The surface in question belongs to a DNA-packaging protein from Lactobacillus, possibly a single domain of it. It is formed mostly by helices, with a short stretch of loop at one edge, and it mixes hydrophobic side chains with acidic and neutral polar ones.

Target sequence: MSIDDLKTKVDDVALRRAQDFFKLPPGVDESIVKMDILAARRKIMGEVGEDLDSFYDDNPIFQAAVLLDAYTHYNNRDKDSTAMIFEHPAYKNDINALKDDYRVMLELYGPDVGNDDG

Starting sequence of the 63-residue minibinder: MSKRERAELIVAMRQIIHVRHPGLNVPGEITVRPEGDDYLFTHDADGIRFAYTAAEIREMRRQ

Computed backbone of the complex, before any changes:
């Protein structure tokens, strides 16, 4: 799945996983949950990097970070924006782990790679 | 081991730790070196070590 697909499309598997994480019955708040997933993906990919098309494919750290961020916004969608929203420590750890892995893979597969390992 | 192989194993190992040992999901540098038929992974900040074969790593990723 491309970076552009991740920014614009939520398949049924991703939707159902998020609804299960949020403890929602099927069919409840589907539009809202999809919007929160897309916003979370865009936020996280913007923080980590968008130059590796396959980096986020089947990435359990990315999937976990998306669920944590999307749940935070789902849970606080009707609250005052000045209310304290506590970032879960697991979210920050997941973002930092993604950044470490992204840096390693970018060095090997990024658009500026010109030399073979050797 | 090539630079590409090392990077792919490090990324795979961090994902395996996230899935199988969520209390050990710590960002930071992971070093990998061959040790006999195994790969020894060290999380540099904590010194925590894992030893796995390439076959074990592939199998763990399927789950």
């Amino acid at each position: 799945m491309s970076i552009d697909d991740l920014k614009t499309k939520v398949d049924d598997v991703a939707l159902r996983r998020a609804q299960d994480f949020f403890k929602l019955p099927p069919g409840v708040d589907e539009s809202i949950v999809k919007m929160d997933i897309l916003a979370a993906r865009r936020k996280i990919m913007g923080e980590v990097g968008e130059d590796l098309d396959s980096f986020y494919d089947d990435n359990p750290i990315f999937q976990a970070a998306v669920l944590l961020d999307a749940y935070t916004h789902y849970n606080n969608r009707d609250k005052d924006s000045t209310a304290m929203i506590f970032e879960h420590p697991a979210y920050k750890n997941d973002i930092n782990a993604l950044k470490d892995d992204y840096r390693v893979m970018l060095e090997l597969y990024g658009p500026d790679v010109g030399n073979d390992d050797g | 081991m090539s630079k590409r192989e090392r990077a792919e194993l490090i990324v795979a190992m961090r994902q395996i730790i996230h899935v199988r040992h969520p209390g050990l999901n710590v960002p930071g540098e992971i070093t990998v070196r061959p040790e006999g038929d195994d790969y020894l992974f060290t999380h540099d900040a904590d010194g925590i070590r894992f030893a796995y074969t390439a076959a074990e790593i592939r199998e763990m990723r399927r789950q």

Every structure and change in binding described here is a computed prediction, and none is an experimental observation. Each step mutates the reference, meaning the best design so far, and is judged against it. The first reference is the starting design, which the model cannot place on the target with confidence.

## Step 1: Positions 3, 14 and 15

Three mutations enter the binder's first helix together: Lys3 to Arg, Arg14 to Asp and Gln15 to Met. None of the original residues has a known partner. Under these mutations, predicted binding is worse. The placement remains uncertain, and the loss cannot be assigned to any one change.

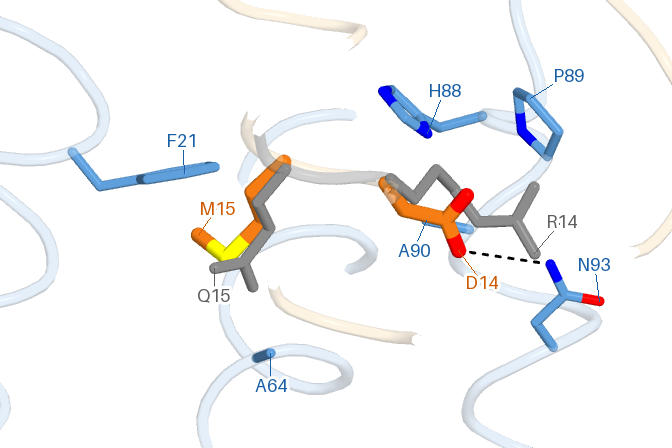
Arg14 to Asp and Gln15 to Met near target Phe21, Ala64, His88, Pro89, Ala90 and Asn93, with the old binder laid onto the new pose, old side chains in gray, new ones in orange and target residues in blue. In every panel, a dashed line is a polar contact in that particular model; only those that persist from model to model count as bonds in the text.

## Step 2: Leucine at 11

Val11 to Leu lengthens a hydrophobic side chain in the same helix, one whose contacts are still undefined. All told, the variant is predicted to bind more weakly. Leucine generally suits a helix better than valine does, but no dependable complex emerges to explain the result.

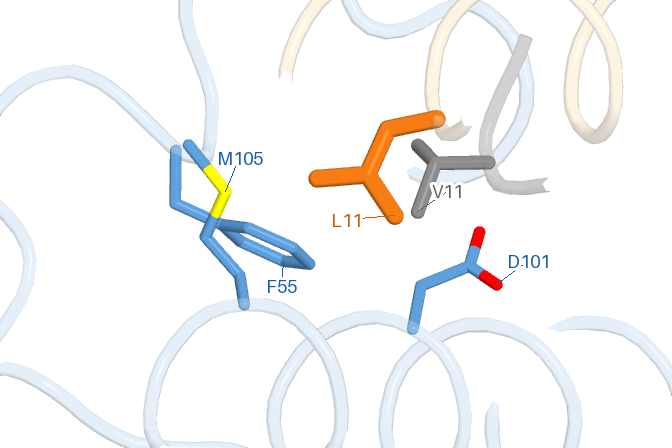
Val11 to Leu with target Phe55, Asp101 and Met105.

## Step 3: Histidine at 11

Val11 to His puts a polar ring at the same position. Taken on its own, the mutation appears to disfavor binding in the model. The histidine cannot be assigned a partner, so the cause is unclear.

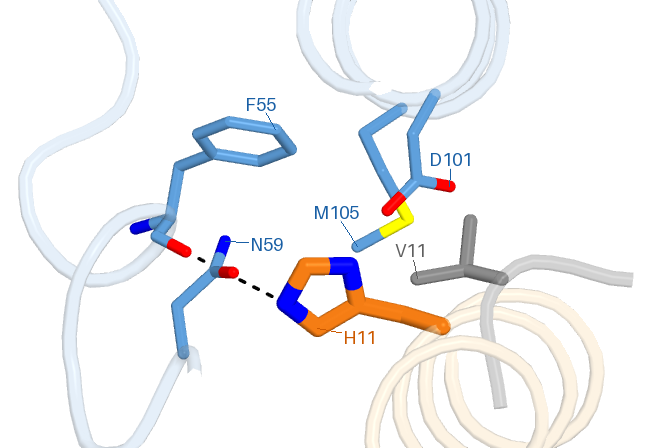
Val11 to His with target Phe55, Asn59, Asp101 and Met105.

## Step 4: Arginine at 11

Val11 to Arg introduces a long, positively charged side chain. Checked computationally, it looks like a step down in binding. Although the target offers acidic groups, the added charge does not settle the binder against them.

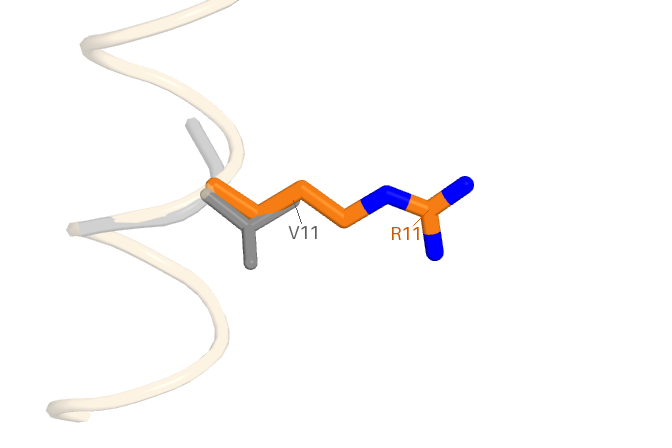
Val11 to Arg, with the old binder laid onto the new pose and no target residue close enough to draw.

## Step 5: Position 49

Arg49 to Val removes a charge, with no established partner, from the binder's third strand. Should this mutation be made, recognition of the target is expected to continue much as before. The valine makes no lasting contact with the target, which fits a position away from the interface. The mutation is not kept.

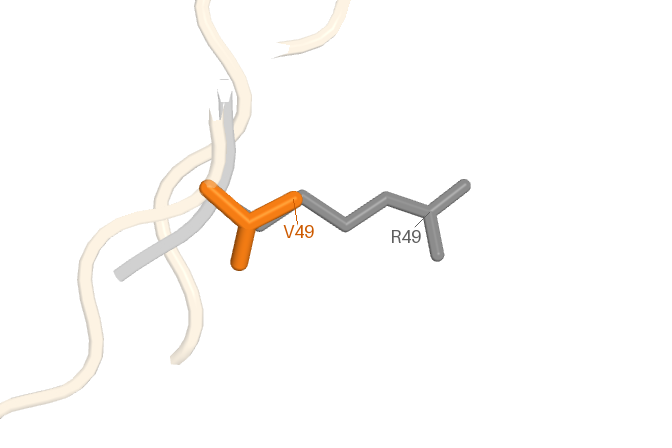
Arg49 to Val, with no target residue close enough to draw.

## Step 6: Positions 3, 4 and 14

Consider Lys3 to Gln, Arg4 to Ile and Arg14 to Glu, which replace three basic residues of the first helix, all without defined contacts. Together they hurt predicted binding, and the complex stays unresolved. As in step 1, the helix loses positive charge and gains an acid, which may suit an acidic target poorly, though no single mutation is isolated.

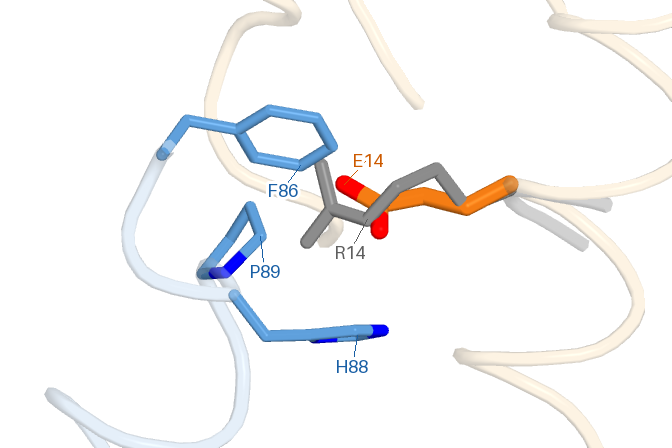
Arg14 to Glu near target Phe86, His88 and Pro89, with the old binder laid onto the new pose.

## Step 7: Position 28

Gly28 to Phe adds a large ring to a binder loop whose position on the target is unknown. Under this mutation, computed binding is worse, and the placement is still doubtful. Glycine permits backbone angles and close approaches that phenylalanine does not, and the loop may need either.

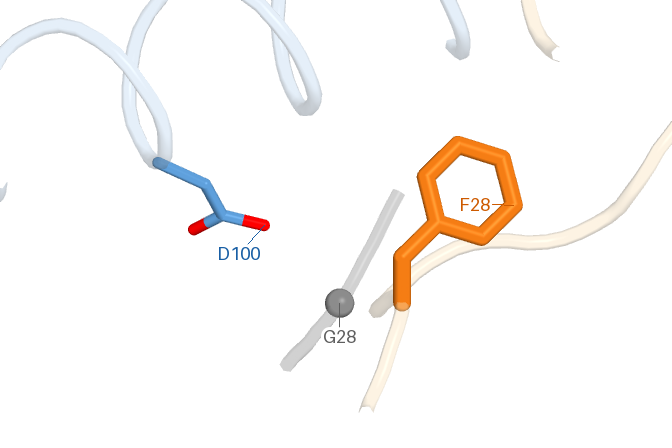
Gly28 to Phe with target Asp100.

## Step 8: Position 44

Asp44 to Glu keeps the charge and adds one methylene to a residue of the second strand that has no known partner. All told, the variant is predicted to bind more strongly, and it becomes the reference. Glu44 has no persistent contact with the target, so contacts do not explain the gain. Glutamate is generally more comfortable in a strand than aspartate, and the effect may come through the binder's own fold.

The complex can now be read. The binder's first helix runs across the target from Tyr109 to Pro60, and the following loop lies against target Asn93, Asn96 and Ala97.

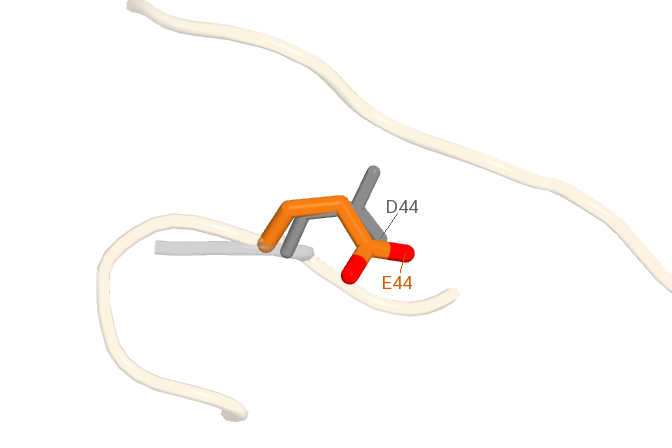
Asp44 to Glu, with no target residue close enough to draw.

## Step 9: Position 15

Gln15 to Tyr replaces a helix residue that rests against target Pro60 and Ile61. Taken on its own, it appears to disfavor binding strongly in the prediction. The model is no longer sure where the binder sits. A rigid aromatic ring may be too bulky for a place that flexible glutamine can occupy.

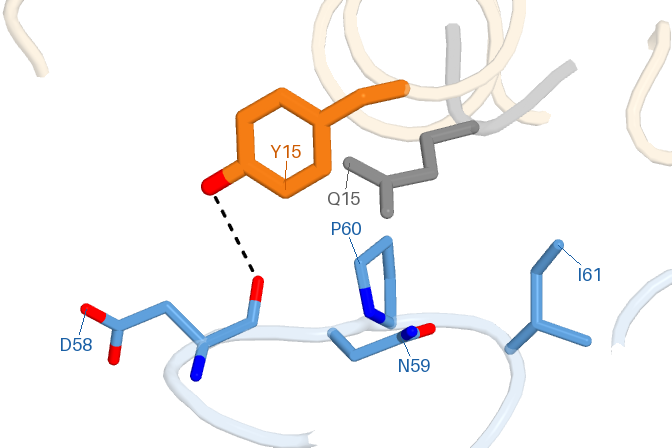
Gln15 to Tyr with target Asp58, Asn59, Pro60 and Ile61.

## Step 10: Isoleucine at 11

Val11 to Ile adds a single carbon to a side chain now seen to touch target Asp101 and Met105. Checked computationally, it looks like a loss of binding. The defined arrangement disappears. Since isoleucine keeps valine's branching and hydrophobicity, the likely difficulty is a shortage of room.

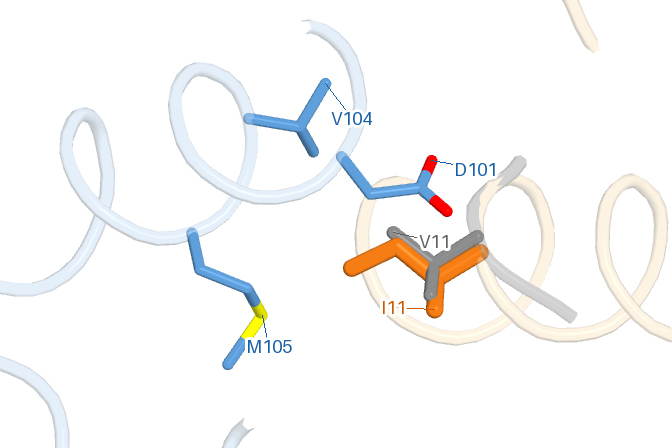
Val11 to Ile with target Asp101, Val104 and Met105.

## Step 11: Position 19

Val19 to Phe enlarges a helix residue that leans on target Pro60. Should it be made, recognition is expected to deteriorate. The binder loses its clear placement. Aromatic rings often stack well on proline, but from this position the ring may crowd it.

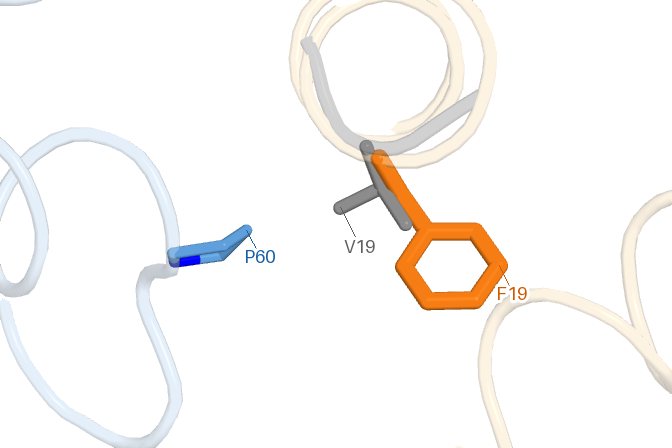
Val19 to Phe with target Pro60.

## Step 12: Positions 4, 15 and 18

Consider Arg4 to Glu, Gln15 to Lys and His18 to Ala. In the reference, Arg4 lies against target Tyr109 and hydrogen-bonds to it, Gln15 touches target Pro60 and Ile61, and His18 touches target Ile61 while hydrogen-bonding to Asp94. The combination hurts predicted binding and leaves no reliable complex. Contacts at both ends of the helix are altered at once, so their shares of the loss are unknown.

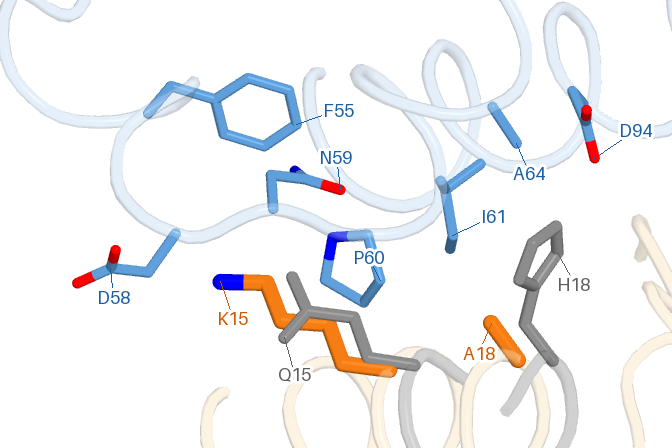
Gln15 to Lys and His18 to Ala with target residues including Asp58, Pro60, Ile61, Ala64 and Asp94.

## Step 13: Lysine at 11

Val11 to Lys places a positive charge where valine meets target Asp101 and Met105. Under this mutation, predicted binding is far worse. No salt bridge can be identified, because the placement itself becomes uncertain. A nearby acid probably cannot compensate for a long, charged chain in a space suited to a compact, nonpolar one.

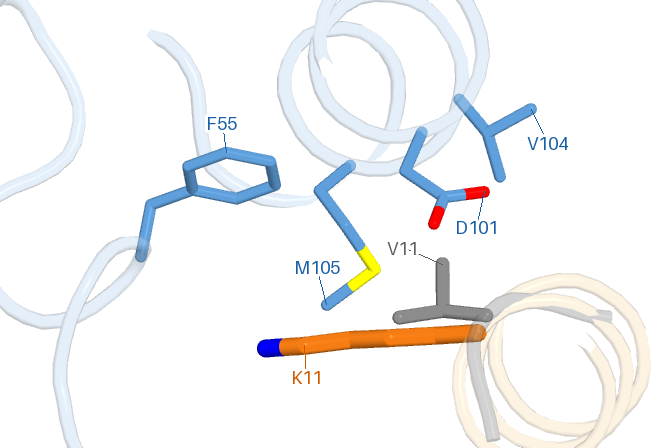
Val11 to Lys, laid onto the earlier design's pose, with target Phe55, Asp101, Val104 and Met105.

## Step 14: Alanine at 11

Val11 to Ala trims the side chain that touches target Asp101 and Met105. All told, the variant is predicted to bind much more weakly, with no settled position on the target. Alanine presumably leaves a gap. Since the larger replacements also lose, this site appears to select closely for valine's size and shape.

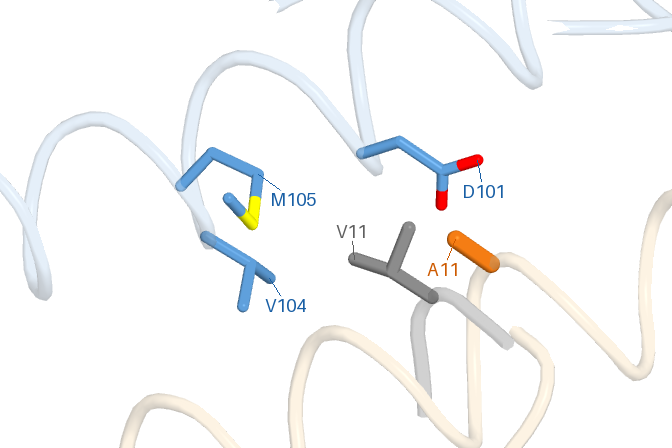
Val11 to Ala with target Asp101, Val104 and Met105.

## Step 15: Leucine at 27

Pro27 to Leu alters the loop where it lies against target Asn93, Asn96 and Ala97. Taken on its own, it appears to disfavor modelled binding heavily. The complex becomes ill defined. Leucine projects farther than the proline ring and may hold the loop away from the target helix.

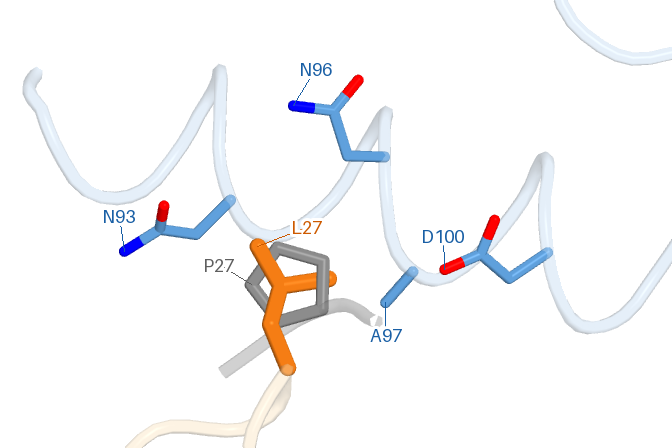
Pro27 to Leu with target Asn93, Asn96, Ala97 and Asp100.

## Step 16: Alanine at 27

Pro27 to Ala reduces the same residue, which touches target Asn93, Asn96 and Ala97, to a methyl side chain. Checked computationally, it looks like a large gain in binding, and the variant becomes the reference, carrying Glu44 with it.

Ala27 keeps the contacts with target Asn96 and Ala97. Binder Asn25 takes over at target Asn93, touching it and forming a hydrogen bond, and binder Glu8 comes to rest against target Tyr109. Leucine also removes proline's backbone constraint yet loses, so added freedom alone is an unlikely explanation. A small side chain probably lets the loop settle more closely.

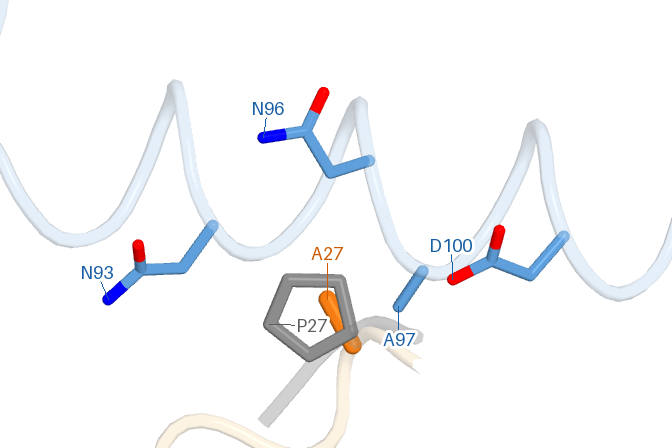
Pro27 to Ala with target Asn93, Asn96, Ala97 and Asp100.

## Step 17: Positions 3, 18 and 39

Lys3 to Arg, His18 to Phe and Tyr39 to His are made together. Lys3 and Tyr39 have no regular partner on the target, while His18 touches target Ile61 and hydrogen-bonds to Asp94. With these mutations, recognition is expected to improve, and all three pass into the new reference.

Arg3 hydrogen-bonds to the backbone of target Glu107. Phe18 gives up the histidine's hydrogen bond but lies against target Pro60, Ile61, Ala64 and Asp94, a largely nonpolar patch suited to its ring. His39, in the second strand, makes no steady contact. Elsewhere, binder Ala7 meets target Leu108 and binder Ile10 meets target Val104, while binder Arg4 lets go of target Tyr109 and binder Glu8 loses its hydrogen bond to it. Broader hydrophobic contact plausibly outweighs the lost hydrogen bonds, but no mutation can be credited alone.

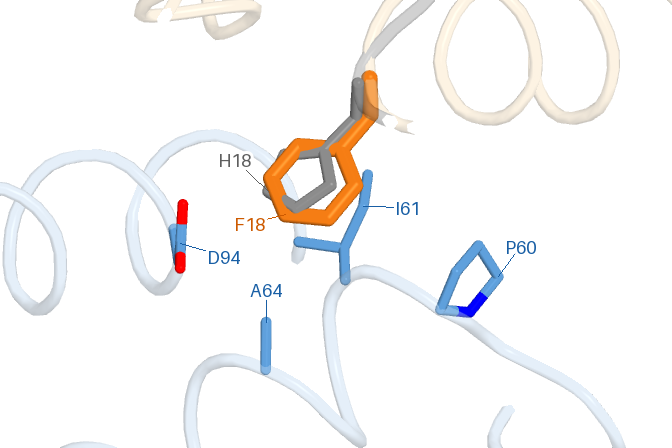
His18 to Phe with target Pro60, Ile61, Ala64 and Asp94.

## Step 18: Positions 3, 11 and 14

Consider Arg3 to Tyr, Val11 to Asp and Arg14 to Gln. Arg3 bonds to the backbone of target Glu107, and Val11 touches target Asp101 and Met105. Arg14 lies along target Ile61, Ala97 and Asp101, forming a salt bridge with the last. The combination severely hurts predicted binding, and the binder can no longer be placed reliably. It removes the positive partner of target Asp101 and sets a negative charge beside that acid, a likely penalty, although the three effects cannot be separated.

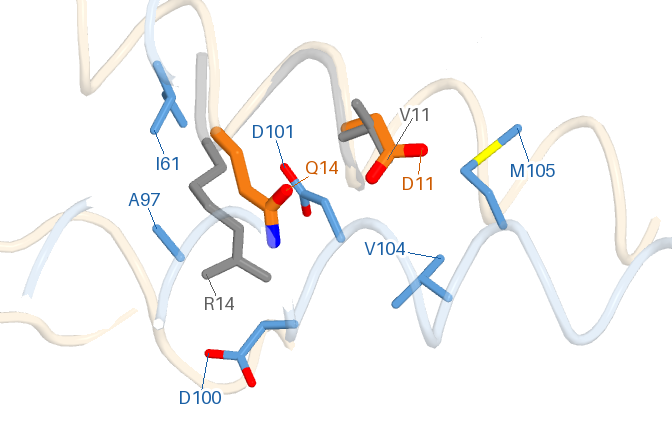
Arg14 to Gln and Val11 to Asp, laid onto the earlier design's pose, with target Ile61, Ala97, Asp100, Asp101, Val104 and Met105.

## Step 19: Position 25

Asn25 to Phe replaces the loop residue that touches and hydrogen-bonds to target Asn93. Under this mutation, predicted binding is about the same. The ring reaches target Pro89 and Ala90 as well as Asn93, and the backbone at binder Val26 and Ala27 now hydrogen-bonds to that asparagine. One set of interactions seems to substitute for another, and the reference keeps Asn25.

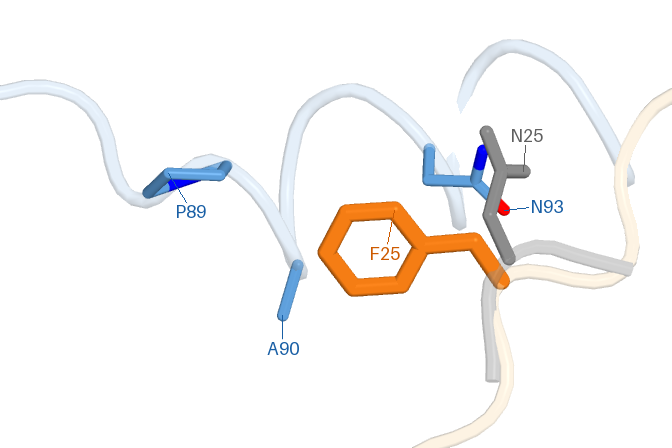
Asn25 to Phe with target Pro89, Ala90 and Asn93.

## What the target asks of a binder

The best design is the reference from step 17, which carries Lys3 to Arg, His18 to Phe, Pro27 to Ala, Tyr39 to His and Asp44 to Glu. It is predicted to bind far better than the starting design, through a confidently modelled interface.

Final sequence: MSRRERAELIVAMRQIIFVRHPGLNVAGEITVRPEGDDHLFTHEADGIRFAYTAAEIREMRRQ

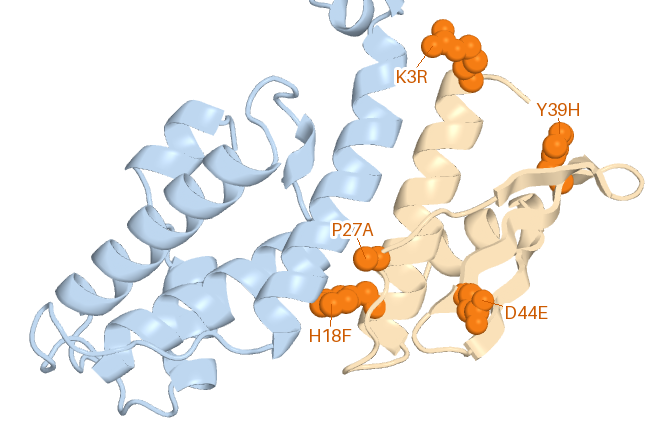
The whole final complex, with the target in pale blue, the binder in pale orange and the side chains that differ from the start as orange spheres.

The predictions favor an interface carried by one face of the binder's first helix. At one end, Arg3 bonds to the backbone of target Glu107, Arg4 and Ala7 rest on target Leu108, and Ile10 rests on target Val104. In the middle, compact Val11 fits against target Asp101 and Met105, and positively charged Arg14 pairs with that same acid. At the other end, Gln15, Phe18 and Val19 gather around target Pro60, with the phenylalanine ring extending to target Ile61 and Ala64. The support for Arg3, Arg14 and Phe18 comes from their contacts and from combined mutations only.

In the loop, the predictions favor small side chains: Ala27 against target Asn96 and Ala97, and Gly28, whose backbone hydrogen-bonds to target Asp100. Position 25 accepts either asparagine or phenylalanine. Away from the interface, glutamate is preferred to aspartate at 44.

They disfavor every tested replacement of Val11, aromatic rings at 15, 19 and 28, and leucine at 27. Combinations that remove Arg14 also fare poorly, so it is best retained, with new acidic side chains kept away from target Asp101.